Client: What chemical problem does this site on the AbiEi antitoxin C-terminal domain-containing protein pose?

Consultant: Its helices mix small alanines and threonines with larger hydrophobic side chains, histidines and arginines. A binder must fit a partly greasy surface while accommodating polar and charged groups.

Client: Here is the target: MAPGRTLHDLLALPPTVRAPFTPQGLRMSATTWATSLRDGDIVEVRPGFAVVPGTPITARLRAWSIAADVPRGVVVGRASAAWVHTGYGPPKRVCVLYSPGGYRPRDMRRLEICQATVRTWERDNFATGDTGTDEAPRTIPVTTVVRTAMDVATWSDHEQSATLLTHLVAAGLDVDEALHRLDLVASWRGAETARTRLLAVRRATGAARQALASAFEPVIR

And the starting minibinder, 66 residues long: MTLAELSQRVDPDPLRAFFRREIERVAREIRDAEAAGDGGDSAAEREERRFELTIVIDMLERVNSQ

The predicted pose of the binder on its target:
């Protein structure tokens, strides 16, 4: 006997996602906040932002934790975008990319401000807030994993670039797609450096993937 | 299957051994190129080997932190 279905079940809504906590939002002193983190009562997303234990810390949640710092009309980029996708290296100053001819943000204390064209297909849009209000959630545009890899391969120093690219691989970076897109842009500034680094990533990950794949016996049908 | 999916399914000890061998290989290539002098390698080739070494070290460190 199948149980009856409610209208809610038939319309199947995603679970409500809550904003990360802040010390001010929980009315906690800095000491109480630090103690709560130390004791595991809350789990850090980034400095000053936390969730209850067991909450999956996703790219959406990380994007939400920086939303108040991100002006409208810009895209989160470079190492900050890498952190959104991977969880590695929370930014002190969020890196934002503004278009040529667009308004340049002015808050240089909170933002690392860079000029770059970012096409719509080079962006992932992350919703902040829940669907339980009358207000539409704000979206935070962040460069895709592929565009982020191209940017960090170009603009990060040797050690940071290597570390960020390793984390992006773990987050699903298609290195061949990144190399292909790099070749399609005739005037990519720093293309030789970026290509060298992405080729090294492809070589390292290809050898590892091949060695690990050869260790598996496929199930024979 | 991605590298991330494969690493979740494999005992980490063989993966650690693989990355240690890769570190030794790349380090040896760097030493051999240095012993041969500047006549054979471009700056880009030298940078690529150094970057690859950094990548493989970071991959091993990531496995060790599992």
């Amino acid at each position: 006997m199948a149980p009856g279905r409610t209208l809610h079940d038939l319309l199947a809504l995603p679970p409500t996602v809550r904003a990360p906590f802040t010390p001010q939002g929980l009315r906690m002193s800095a000491t109480t906040w630090a103690t709560s983190l130390r004791d595991g009562d809350i789990v850090e997303v980034r400095p000053g932002f936390a969730v209850v234990p067991g909450t999956p810390i996703t790219a959406r949640l990380r994007a939400w934790s920086i939303a108040a710092d991100v002006p409208r009309g810009v895209v989160v980029g470079r190492a900050s975008a890498a952190w959104v996708h991977t969880g590695y290296g929370p930014p002190k100053r969020v890196c934002v990319l503004y278009s040529p001819g667009g308004y340049r943000p002015r808050d240089m204390r909170r933002l690392e401000i860079c000029q770059a064209t970012v096409r719509t297909w080079e962006r992932d849009n992350f919703a902040t807030g829940d669907t339980g209000t009358d207000e539409a959630p704000r979206t935070i545009p962040v460069t895709t994993v592929v565009r982020t890899a191209m940017d960090v391969a170009t603009w990060s120093d040797h050690e940071q670039s290597a570390t960020l690219l390793t984390h992006l691989v773990a987050a699903g970076l298609d290195v061949d797609e990144a190399l292909h897109r790099l070749d399609l842009v005739a005037s990519w500034r720093g293309a030789e450096t970026a290509r060298t680094r992405l080729l090294a990533v492809r070589r390292a990950t290809g050898a590892a993937r091949q060695a690990l794949a050869s260790a598996f016996e496929p199930v024979i049908r | 299957m991605t590298l991330a999916e494969l690493s979740q399914r494999v005992d980490p000890d063989p993966l650690r051994a693989f990355f240690r061998r890769e570190i030794e290989r790349v380090a040896r290539e760097i030493r051999d190129a240095e012993a041969a002098g500047d006549g054979g390698d471009s700056a880009a080739e030298r940078e690529e080997r150094r970057f690859e070494l950094t990548i493989v070290i970071d991959m091993l460190e990531r496995v060790n932190s599992q």

Consultant: All the structures and outcomes we discuss are computed, with no experimental check.

Client: What do L6A in the binder's first helix and R50V in its third do?

Consultant: Predicted affinity falls, and the variant cannot be placed reliably. Binder Leu6 rests against target Leu212 and Phe216, while Arg50 only grazes target His158. Losing the leucine's bulk is a plausible cause, but the substitutions aren't separated.

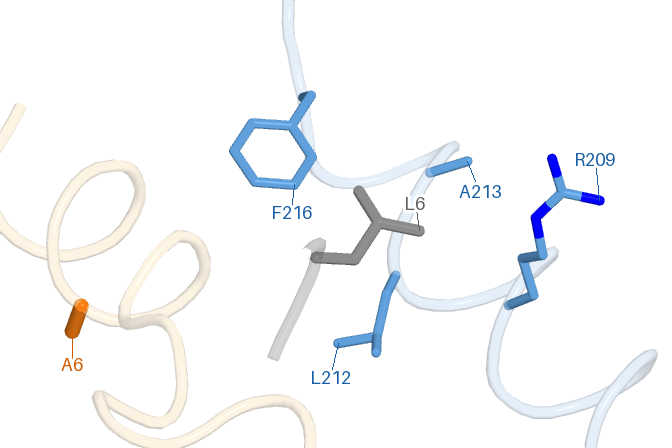
L6A overlaid on the earlier pose near Leu212 and Phe216, with the old side chain gray, the new one orange and target residues blue. Throughout, dashed lines are the polar contacts of just the one model drawn; a bond that most other predictions lack is treated as absent in the text.

Client: And F51D with R62K, both in the third helix?

Consultant: This is a poorer predicted binder, with no dependable pose. Binder Phe51 nestles among target His158, Ser161, Ala162, Leu165, Arg197 and Ala200, where burying a carboxylate is probably costly. Binder Arg62's hydrogen bond to target His167 is also at risk.

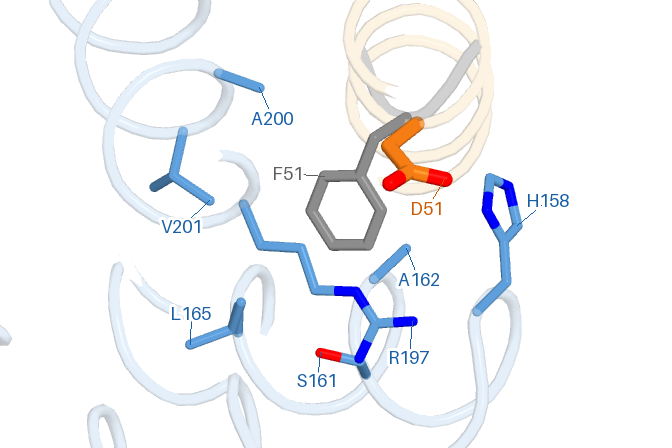
F51D on the earlier pose, near target His158, Leu165 and Ala200.

Client: What about T2V near the N-terminus and E48D in the third helix?

Consultant: Predicted affinity falls, and the binding geometry is uncertain. Binder Thr2 hardly reaches the target, but Glu48 forms a salt bridge with target Arg203. Aspartate keeps the charge yet may be too short to pair well.

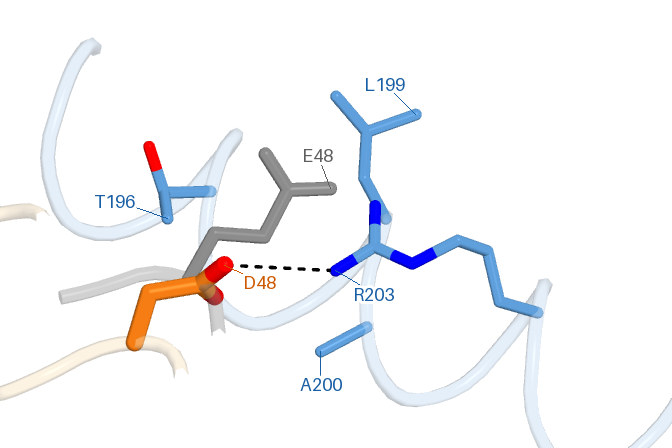
E48D beside target Thr196, Ala200 and Arg203.

Client: How does F19E in the second helix fare with F51A?

Consultant: They make a poorer predicted binder that lacks a clear placement. Binder Phe19 lies against target Ala208, which offers glutamate no charge partner, and alanine probably leaves Phe51's space unfilled.

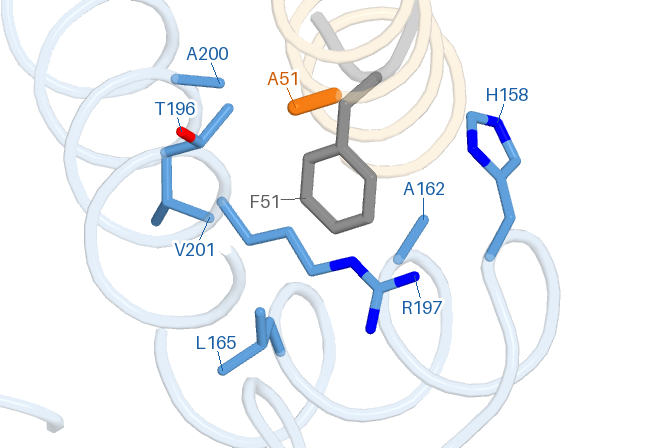
F51A on the earlier pose, near target Ala162, Leu165 and Ala200.

Client: And R50K with F51K?

Consultant: Again predicted affinity falls, with no trustworthy pose. Binder position 50 keeps its charge, so I suspect position 51, where a flexible, charged chain replaces a broad nonpolar ring.

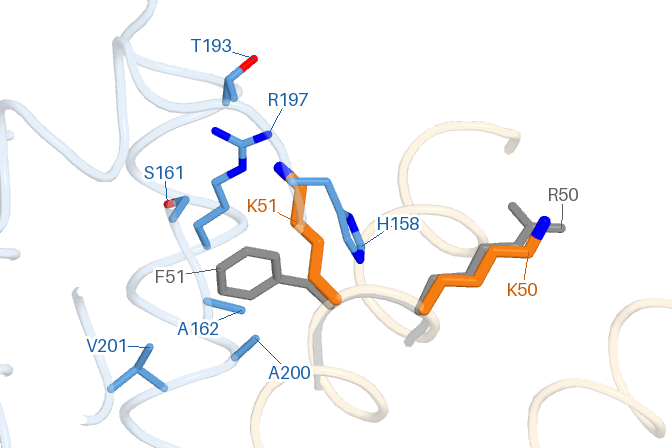
F51K and R50K on the earlier pose, near target His158 and Arg197.

Client: What does T54S, in the third helix, do alone?

Consultant: Predicted affinity rises, and this variant becomes the parent sequence. Serine keeps threonine's hydrogen bond to target His158 while shedding packing against His158 and Ala162. The methyl group seems dispensable, though the contacts don't explain the gain.

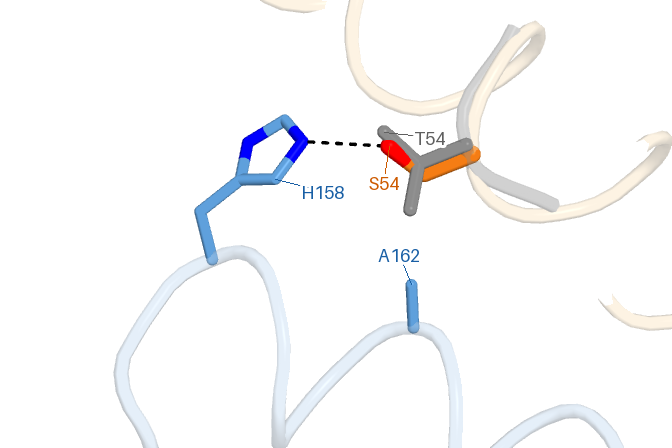
T54S beside target His158 and Ala162.

Client: What about V10L, in the loop after the first helix, with D58A in the third?

Consultant: That is a far better predicted binder, so both are carried forward. Binder Leu10 meets target Leu212 and Phe216, as valine does. Ala58 gives up aspartate's hydrogen bonds to target Thr163 but stays against Thr166. Leucine may cover the hydrophobic patch better, and alanine may avoid the cost of stripping water from a charge, but neither can be credited alone.

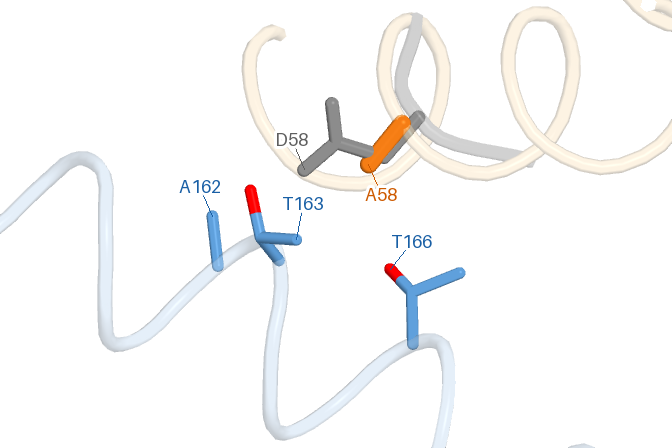
D58A beside target Ala162, Thr163 and Thr166.

Client: And M1Y at the N-terminus with E48T?

Consultant: Predicted affinity is essentially unchanged, so the parent sequence stays. Where methionine only brushes target Arg209, binder Tyr1 makes a backbone hydrogen bond to it and touches Ile220. Binder Thr48 sits against target Leu199 and Ala200 but loses the Arg203 salt bridge. Gain and loss may cancel.

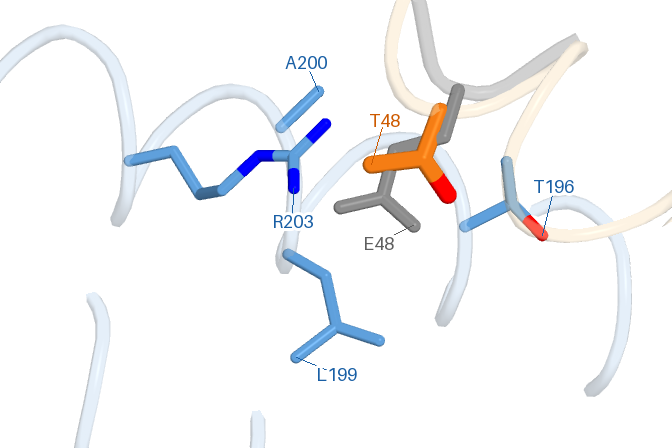
E48T beside target Leu199, Ala200 and Arg203.

Client: How about L3S in the first helix and E47S in the third?

Consultant: The variant is a poorer predicted binder. Binder Leu3 covers target Thr205, Ala208 and Arg209, whereas serine holds no lasting contact. Binder Ser47 loses glutamate's hydrogen bond to target His158 and only skims Thr196. Both serines appear too short.

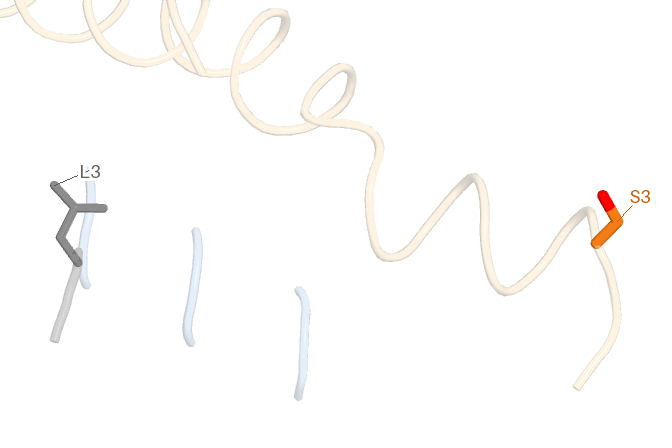
L3S with the old binder overlaid on the new pose and no target residue close enough to draw.

Client: What happens with F19R and S54P?

Consultant: Predicted affinity falls sharply, and no reliable complex emerges. Proline removes the hydroxyl available to target His158 and may distort the binder's third helix. Arginine adds charge where binder Phe19 lightly touches target Ala208.

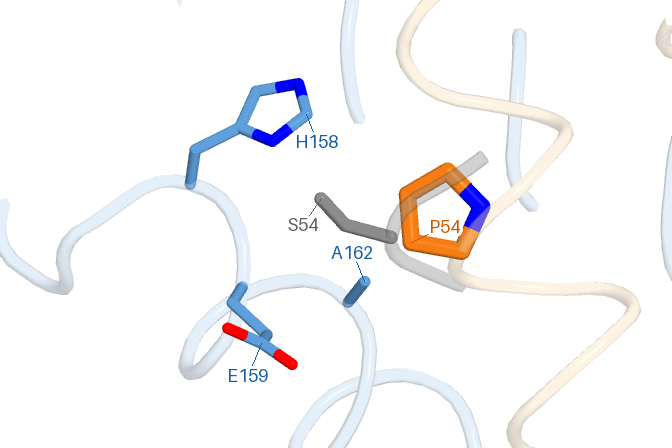
S54P beside target His158, Glu159 and Ala162.

Client: And L15E in the second helix with E48K?

Consultant: That gives a far poorer predicted binder, its position unresolved. Binder Leu15 contacts target Leu212, an unfavorable neighbor for glutamate, while Lys48 could turn attraction to target Arg203 into repulsion. Either or both may be responsible.

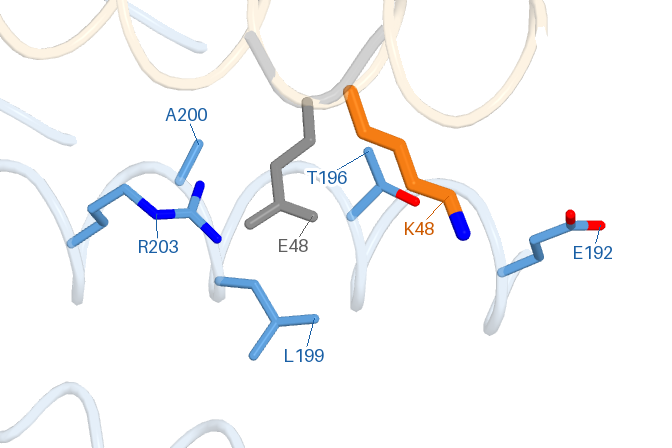
E48K on the earlier pose, near target Ala200 and Arg203.

Client: What about M59L, in the third helix?

Consultant: Predicted affinity falls. Binder Met59 spans target Thr166, Ala204 and Thr205, but leucine reaches only Thr166. Methionine's longer, unbranched chain seems to bridge the two target helices in a way leucine cannot.

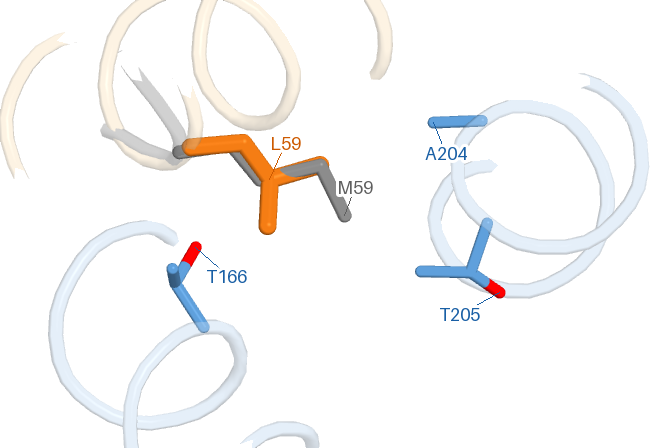
M59L with target Thr166, Ala204 and Thr205.

Client: And F18V in the second helix with I55V in the third?

Consultant: Together they make a better predicted binder, which becomes the parent sequence. Binder Val18 meets target Leu212 instead of Ala208 and Ala211. Val55 keeps target Ala162 and Ala204 but loses Val201. Binder Glu22 and Glu52 gain contacts with target Ala207 and Ala204, respectively, so the smaller side chains may let the helices settle closer.

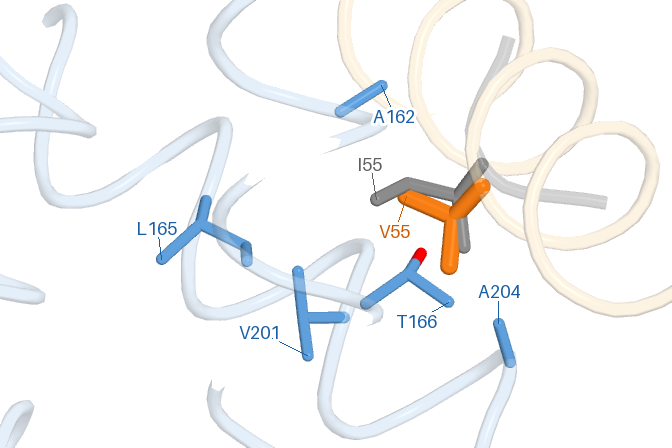
I55V with target Ala162, Val201 and Ala204.

Client: What does E52R, in the third helix, do?

Consultant: Predicted affinity holds about level, and the parent sequence keeps glutamate. Arginine preserves packing against target Arg203 and Ala204, but replaces the salt bridge with neighboring positive charges. That bridge seems to matter little, perhaps because binder Glu48 can also pair with Arg203.

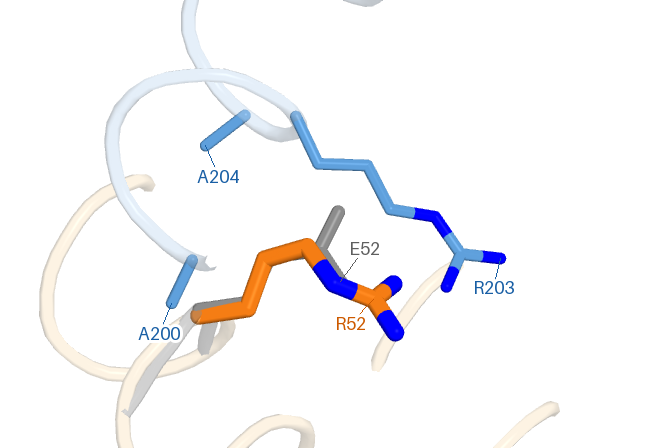
E52R beside target Ala200, Arg203 and Ala204.

Client: And F51Q with E52I?

Consultant: Predicted affinity falls steeply, leaving no credible pose. Glutamine puts a polar amide in place of binder Phe51's well-packed ring, and isoleucine cannot form a salt bridge with target Arg203. Since E52R loses that bridge harmlessly, the ring is the likelier cause, though isoleucine may bring its own problems.

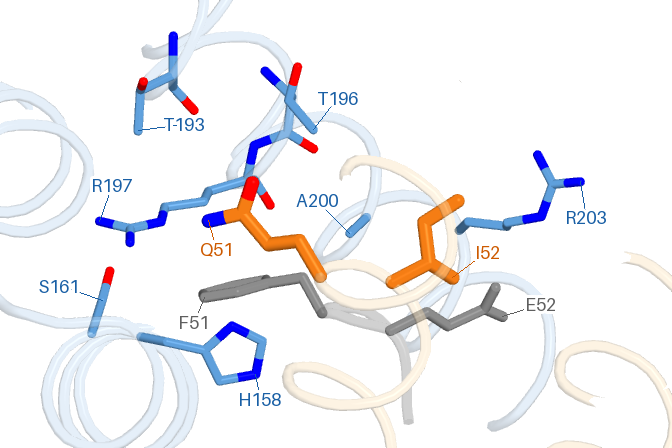
F51Q and E52I on the earlier pose, near target His158, Arg197 and Arg203.

Client: Which design comes out best overall?

Consultant: The one carrying V10L, F18V, T54S, I55V and D58A, a far better predicted binder than the start, with a confidently modelled interface: MTLAELSQRLDPDPLRAVFRREIERVAREIRDAEAAGDGGDSAAEREERRFELSVVIAMLERVNSQ

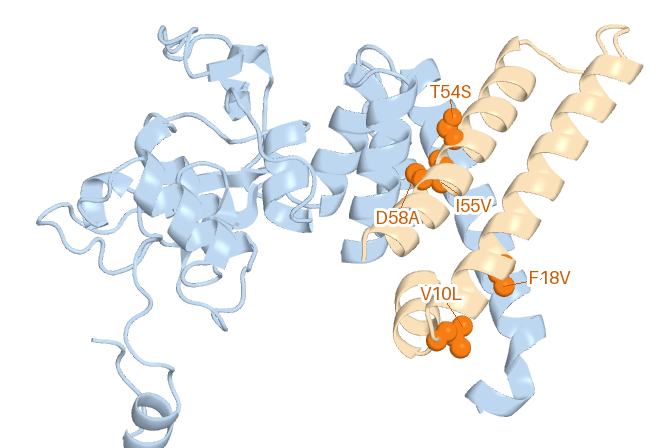
The final complex, target pale blue and binder pale orange, with side chains that differ from the start as orange spheres.

Client: So what does this target want from a binder?

Consultant: The predictions favor a third helix with phenylalanine at 51 and methionine at 59, each reaching across two target helices. Every variant replacing Phe51 is a poorer predicted binder, although each carries a second substitution. Nearby, they favor compact side chains: Ser54 hydrogen-bonding to target His158, plus Val55 and Ala58, both introduced in pairs of substitutions.

They also favor nonpolar binder residues Leu3, Leu6, Leu10, Leu15, Val18 and Phe19 over the target surface around Ala208, Leu212 and Phe216. Binder Glu47 and Glu48 supply partners for target His158 and Arg203, while position 52 tolerates either charge. They argue against charges at the hydrophobic contacts, shortening Leu3 or Leu6, aspartate or lysine at 48, leucine at 59 and proline within the third helix.